Target, a trichothecene 3-O-acetyltransferase-like N-terminal domain-containing protein from leotiomyceta: MPEHQVYHVHPLGWEDDPEEERFKVTTLDYLSVQAYNNYALFFRLADEDKRNAAEVLKAGLKQTLSQVRHLCGIIKKDAAGGYLFYKKRDSTIQFIMQWLESEKYPLLNEIEQSHFSAVKLGDLNVWSVPLMTYGEKPKANLDNSQVVAAYKANFVRGGLVFIMHHHHYSNDVMGWAGLTHQLAENCYAIVNKTPFPDWDLKNLDRSRVTKPEPLEEAKVDGPPAPERHLE

Starting design, a 79-residue minibinder: MFFYFVFAFFFPDKNGVSSIALVVDWKPDDPYVKFKIIINNSDGSVKIYRYKIPAPKDRKEIMDKAFKPFKEYFDKYSK

Predicted complex (target, then binder):
């Protein structure tokens, strides 16, 4: 068993929260499977910085949970047959810190060189919060009392692989952009001792995102070397 | 300096894709943000799409601009 610590973290300021909160699930994609979206962030990180990074990340997450309140909830079915997120004042989120520093596990640089391949990571159950496995088709419904989110920080030699599990009903792919940005900004505020930015509900609705500037196609690398065209 | 990586894992059942990654490479002094979308196929082959945009003043815009093409590839392979 790799060294790990399991935290059940509260949102910042949770003691002042309402006893119960209910959040209506927006019905943007009724046809999708009830599953968790898997989201990994990769960071280069020196060994001397790991302890501080762990504390900053935990604190930044607690602030983010205080802003994006439904993430601390569980999924419940309402009387009309729809779904809602249900949060109690004392609700917590599972946050695991895991230390994968032995030679059994890849260096961050090796993961980078593999182009962040799932194959290089190996058994994804190692990297994921228990019962959040994505090789199986997990069911997230009332029968399972599924949490909305859970997190695991995997410290490897040379870096960090941060795994975020968000139930598909909580946000779509563009909503991940907003949530990731908010988490990053909260962590930045902690490191720099500046005020936390406000959470904007528009961050979950990215329908009006402006497309990127034209690609730099003259500098686009071709396919990997094995696909070389013969003359 | 801070990298944002997006890693979405899904089964390579009907499309043969094992993962899609978004790699953002941004440095404070660089007038451009570079990012790439990496598609890892189940057979081990890799496709990489590279992007370069003028560095916006707002980090939120960086995330939005990088996630937009990522979503397009994700939608293509996740159906």
């Amino acid at each position: 068993m790799p060294e790990h610590q399991v935290y059940h973290v509260h949102p910042l300021g949770w003691e002042d929260d309402p006893e119960e909160e209910r959040f209506k699930v927006t019905t943007l994609d009724y046809l999708s499977v009830q599953a968790y979206n898997n989201y990994a962030l990769f960071f280069r990180l020196a060994d001397e910085d790991k302890r501080n990074a762990a504390e900053v990340l935990k604190a930044g997450l607690k602030q983010t949970l205080s802003q994006v309140r439904h993430l601390c909830g569980i999924i419940k079915k309402d009387a009309a047959g729809g779904y809602l997120f249900y949060k109690k004042r004392d609700s917590t989120i599972q946050f695991i810190m895991q230390w994968l520093e032995s030679e059994k596990y890849p260096l961050l640089n090796e993961i980078e060189q593999s182009h962040f391949s799932a194959v290089k990571l190996g058994d994804l159950n190692v990297w994921s919060v228990p019962l959040m496995t994505y090789g199986e088709k997990p069911k997230a419904n009332l029968d399972n009392s599924q949490v909305v989110a859970a997190y695991k920080a995997n410290f490897v030699r040379g870096g960090l692989v941060f795994i975020m599990h968000h139930h598909h009903y909580s946000n779509d792919v563009m909503g991940w952009a907003g949530l990731t940005h908010q988490l990053a900004e909260n962590c930045y505020a902690i490191v720099n001792k500046t005020p936390f930015p406000d959470w904007d509900l528009k961050n979950l609705d990215r329908s009006r995102v402006t497309k990127p500037e034209p690609l730099e196609e003259a500098k686009v690398d071709g396919p990997p070397a094995p696909e070389r065209h013969l003359e | 300096m801070f990298f944002y990586f997006v890693f979405a894992f899904f089964f390579p059942d009907k499309n043969g894709v094992s993962s899609i990654a978004l790699v953002v490479d941004w440095k404070p002094d660089d007038p451009y943000v570079k990012f790439k979308i990496i598609i890892n196929n189940s057979d081990g082959s890799v496709k990489i799409y590279r992007y370069k945009i003028p560095a916006p003043k707002d980090r939120k815009e960086i995330m939005d601009k990088a996630f937009k093409p990522f979503k397009e590839y994700f939608d293509k392979y996740s159906k």

The site includes a largely nonpolar helical surface running from the target's V173 to H181, covered by the binder's helical residues M63, F67, F70, K71 and F74. Nearby, the binder's R59 and D64 form salt bridges with the target's E185 and R206. The binder's strands meet the target's loop residues H115, F116, S117 and L215. All structures and binding changes here are computed from modelled interfaces, not measured.

Each round is compared with the parent sequence, the best design so far, which is replaced only when a round improves on it.

Round 1 makes F3R+A8F, which is predicted to be very harmful. Binder position 3, on the first strand, has no stable contact as either residue. A8 only grazes the target's N38, whereas F8 lies against its A40, F42, F116 and L121, and the binder shifts. The ring may be too bulky despite its nonpolar surroundings, but R3 could share the blame.

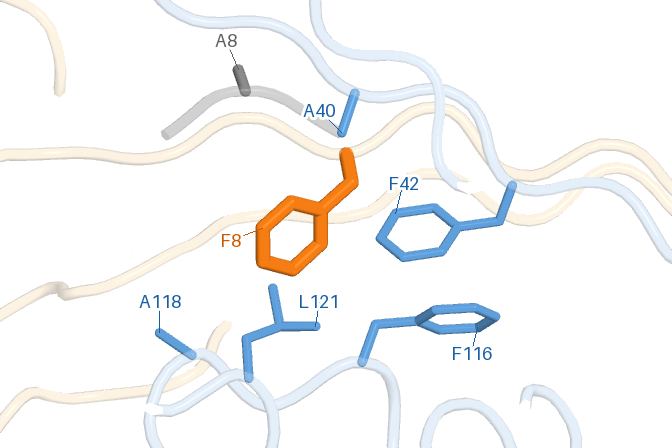
A8F near target A40, F42, F116 and L121, with the old binder laid onto the new pose, the old side chain gray, the new one orange and target residues blue. Throughout, dashed lines are the polar contacts of just the one model drawn; the discussion ignores those that don't recur across predictions.

In round 2, P54D+K71L is predicted to be harmless, with no gain. Position 54, on the binder's fourth strand, stays clear of the target. L71 rests on the target's V173 and M174 just as K71 does, suggesting that leucine can stand in for lysine's hydrocarbon stem.

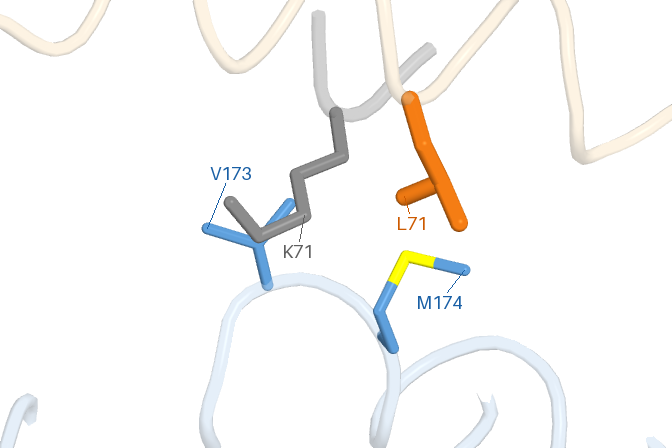
K71L beside target V173 and M174.

Round 3 brings K65R, and the predicted effect is neutral. On the binder's helix, K65 brushes the target's V209, T210 and P212, while R65 keeps the charge but finds no lasting partner. The pose moves, yet such marginal contacts seem to matter little.

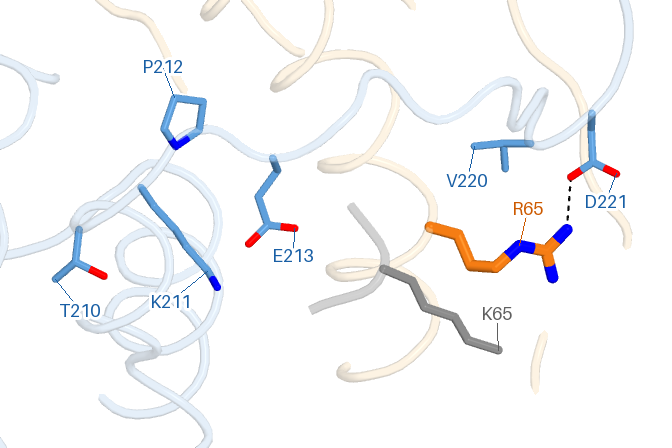
K65R with target residues T210 to E213.

F7M+P54H, in round 4, is predicted to be harmful. The binder's F7 skims the target's Y39 and A40, whereas flexible M7 settles on its W176; position 54 again makes no stable contact. The binder shifts, and its D64 and P69 leave the target's V209 and P212. Losing the rigid ring may matter, though the two changes cannot be separated.

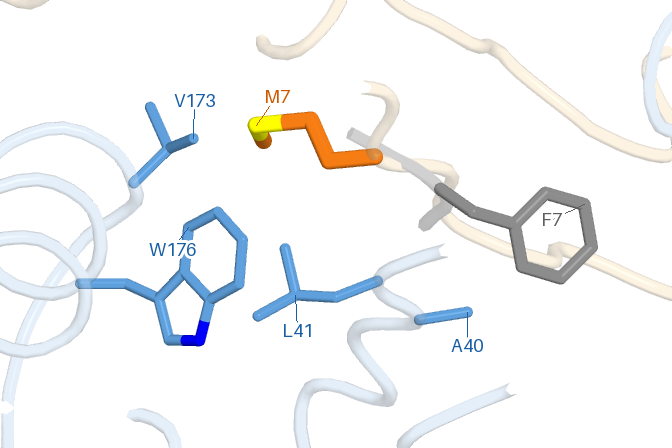
F7M near target A40, L41 and W176, with the old binder laid onto the new pose.

Round 5 tests D64L, which is predicted to be harmless. This helix position gives up its salt bridge to the target's R206, keeps contact with V209 and adds M174. Nonpolar packing may offset the lost charge pair, or that pair may contribute little.

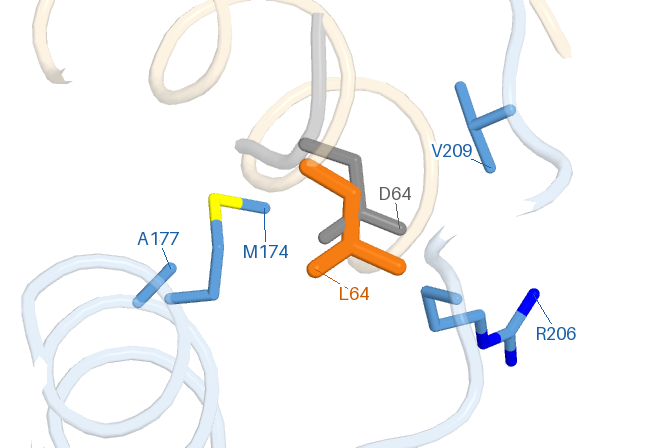
D64L among target M174, A177, R206 and V209.

For round 6, F5L+K60Q, the prediction is harmful. Neither residue at binder position 5 holds a steady contact. K60 lies against the target's H181 and hydrogen-bonds to its N203, while the shorter Q60 only grazes H181 and R206 in a shifted pose. Those losses may outweigh relief from repulsion by R206, although F5L could also contribute.

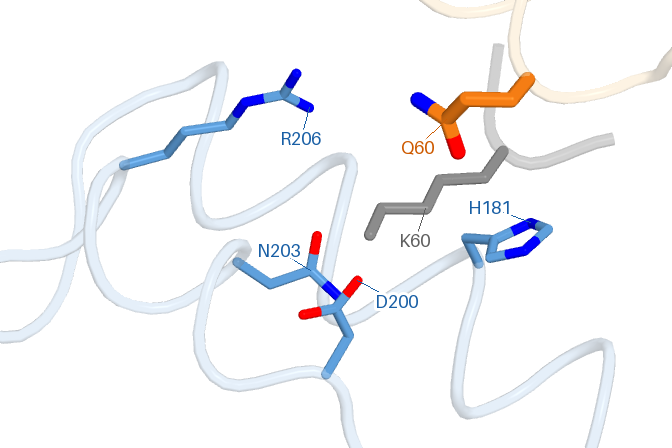
K60Q near target H181, N203 and R206.

Round 7 makes Y51L alone, and it is predicted to be harmful. From the binder's fourth strand, Y51 leans on the target's L215. Leucine loses that contact and the binder moves, so the long, flat aromatic side chain probably offers something that hydrophobicity alone does not.

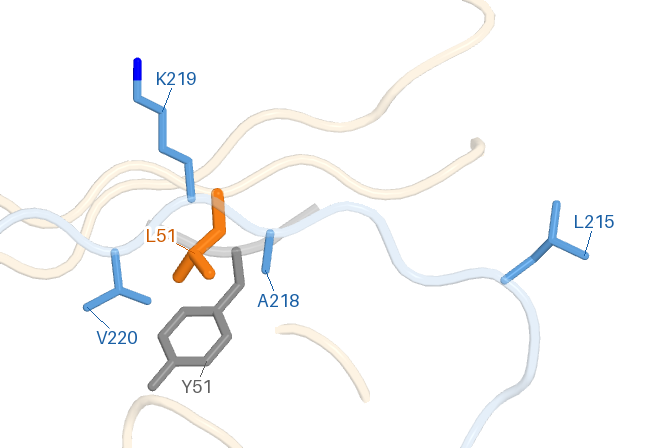
Y51L near target L215 and V220.

V46I, in round 8, comes out as harmless in the prediction. Both branched side chains sit against the target's H115 from the binder's fourth strand. The extra carbon appears to fit without adding anything useful.

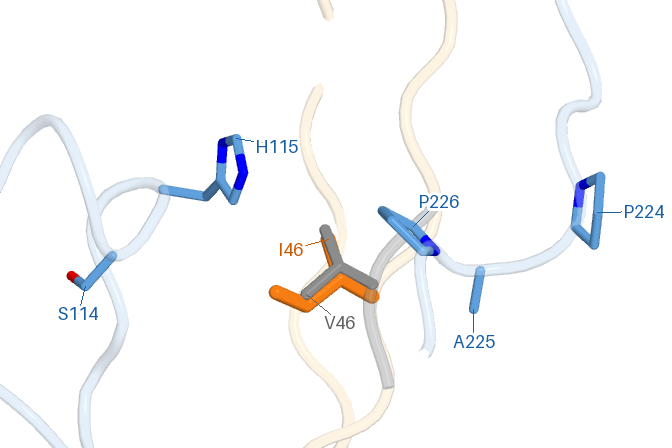
V46I beside target S114 and H115.

Round 9 combines I48Y+I53N on that same strand and is predicted to be harmful. I48 lightly touches the target's H115, but Y48 has no stable contact. I53 trades a glancing contact with the target's P212 for an N53 hydrogen bond to the backbone of its E213. The cost of burying a polar group could cancel that bond's value, but the contacts do not identify a cause.

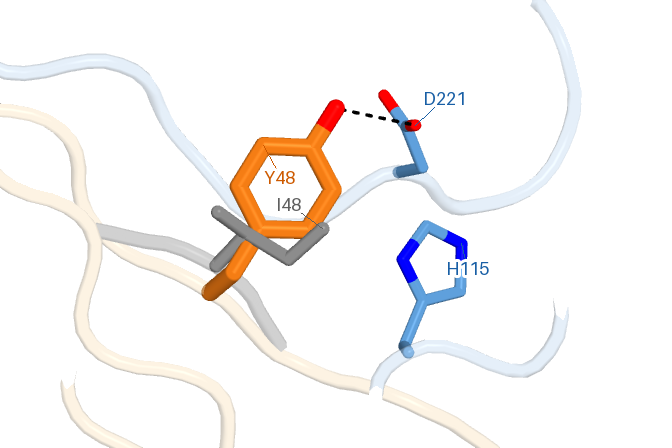
I48Y near target H115 and D221.

With D64N, round 10 is predicted to be harmless. The neutral amide loses the salt bridge to the target's R206 and rests on its L204 and V209. Since leucine is tolerated too, binder position 64 seems not to need a negative charge.

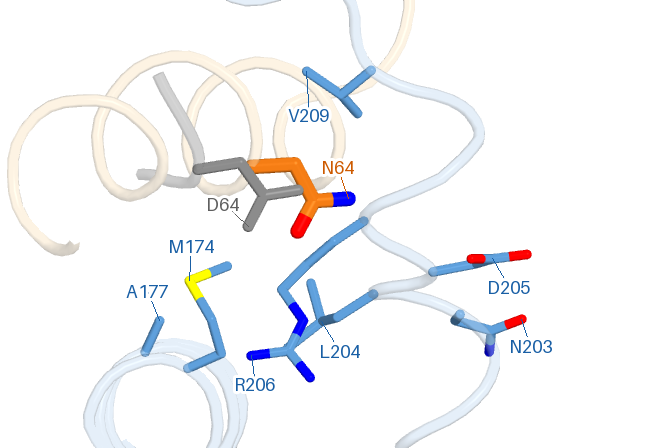
D64N among target L204, R206 and V209.

Round 11 pairs Y51V+K71I and is predicted to be very harmful. V51 still reaches the target's L215, and I71 still meets its V173 and M174, but the pose shifts. The result with Y51L makes the missing ring a suspect. Isoleucine, branched close to the backbone, may also suit the binder's helix less well than lysine or leucine.

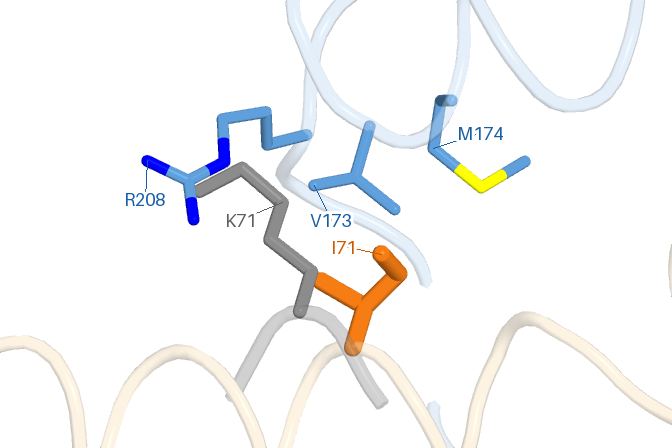
K71I near target V173, M174 and R208.

In round 12, K71D is predicted to be harmful. Aspartate keeps contact with the target's V173 and M174, though the binder shifts. It probably places charge too near this greasy patch, whereas lysine can lay its stem there and point its charge toward water.

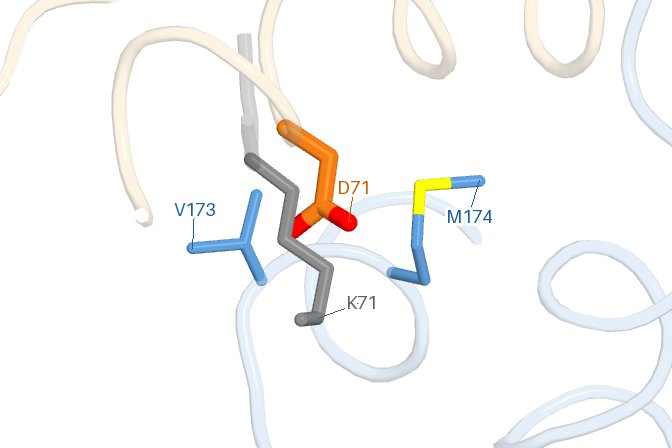
K71D beside target V173 and M174.

Round 13 introduces F3K+K68V, which is predicted to be harmless. Binder position 3 remains out of contact, while V68 on the helix keeps K68's contact with the target's V209 and adds its K211. Tolerance of a positive charge at position 3 hints that A8F was the larger problem in round 1, though lysine is not arginine.

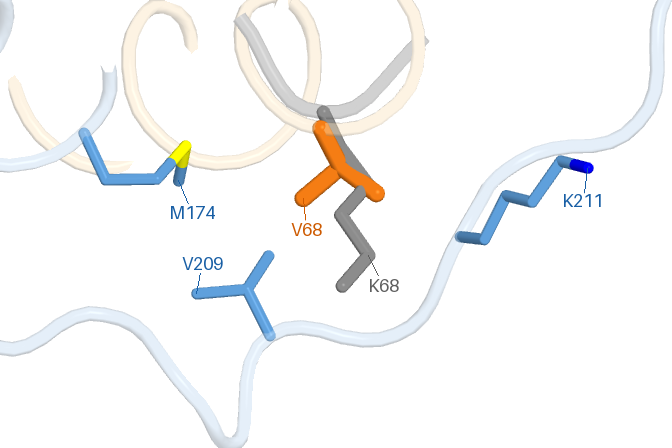
K68V near target M174, V209 and K211.

D13K+K52R, in round 14, is predicted to be helpful, and both changes enter the parent sequence. Binder loop position 13 has no stable contact before or after, and on the fourth strand R52 loses K52's faint contact with the target's E216. The pose shifts, bringing the binder's F5 onto the target's T180 and its F9 and F74 onto W176. The benefit may be indirect, but the same contacts appear without gain in round 2, so they do not fully explain it.

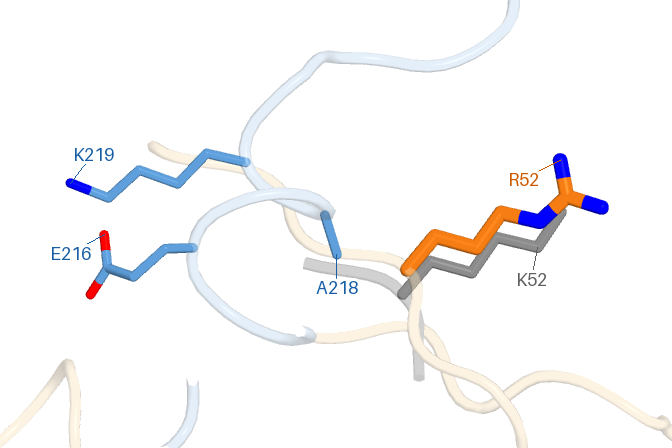
K52R near target E216, A218 and K219.

Round 15 adds P69K to this new parent sequence; it is predicted to be helpful and is kept. P69 by now has no steady contact, and K69 only brushes the target's L215 and L230. Proline lacks the backbone hydrogen that helical bonding uses, so replacing it may let the binder's helix settle. The pose shifts again, and the binder's A21 and D64 leave the target's F116 and V209.

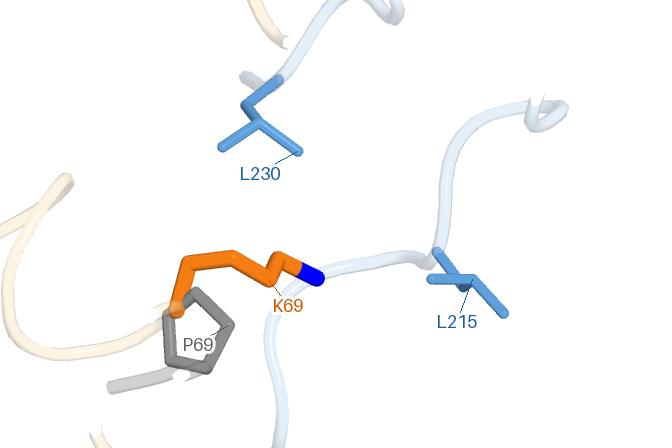
P69K near target L215 and L230.

The best design overall carries D13K+K52R+P69K, and its predicted binding is far better than at the start, with a confidently modelled interface: MFFYFVFAFFFPKKNGVSSIALVVDWKPDDPYVKFKIIINNSDGSVKIYRYRIPAPKDRKEIMDKAFKKFKEYFDKYSK

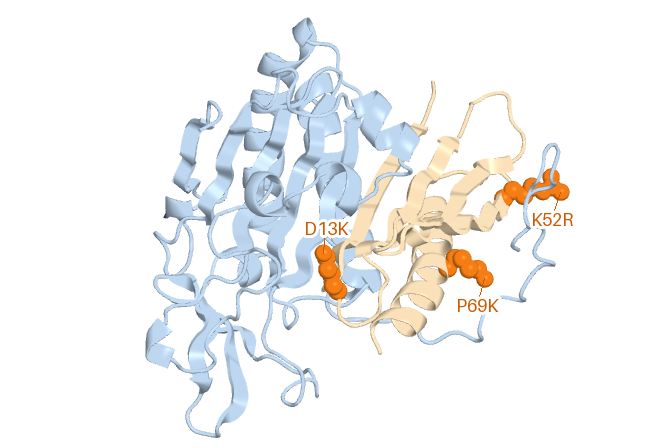
The final complex, with the target pale blue, the binder pale orange and side chains that differ from the start as orange spheres.

In this model, much of the interface comes from unchanged residues in a new pose. The predictions favor backbone pairing along two strands: the binder's V6, A8 and F10 hydrogen-bond to the target's F42, A40 and N38, and its R50 and R52 pair with the target's R228 to L230 stretch.

Around that pairing, the predictions favor aromatic and nonpolar side chains. The binder's F5, F7 and F9 cover the target's Y39, L41, W176 and T180, while F10 reaches its A118, L121 and L124. The binder's F67, F70 and F74 cover the target's helix from V173 to A177, and its V23, I38, V46 and I48 meet the target's H115 and F116. Tyrosine is preferred at binder position 51, now against the target's R228 and L230. Salt bridges join the binder's R59 and K34 to the target's E185 and E227, and the binder's K60 stays against the target's H181.

The predictions also favor K13 and R52 together, and lysine over proline at binder position 69, while positions 46, 64 and 65 tolerate the alternatives tried in the starting design. They argue against a smaller aliphatic residue at 51, aspartate at 71 and, less certainly, a bulky ring at 8.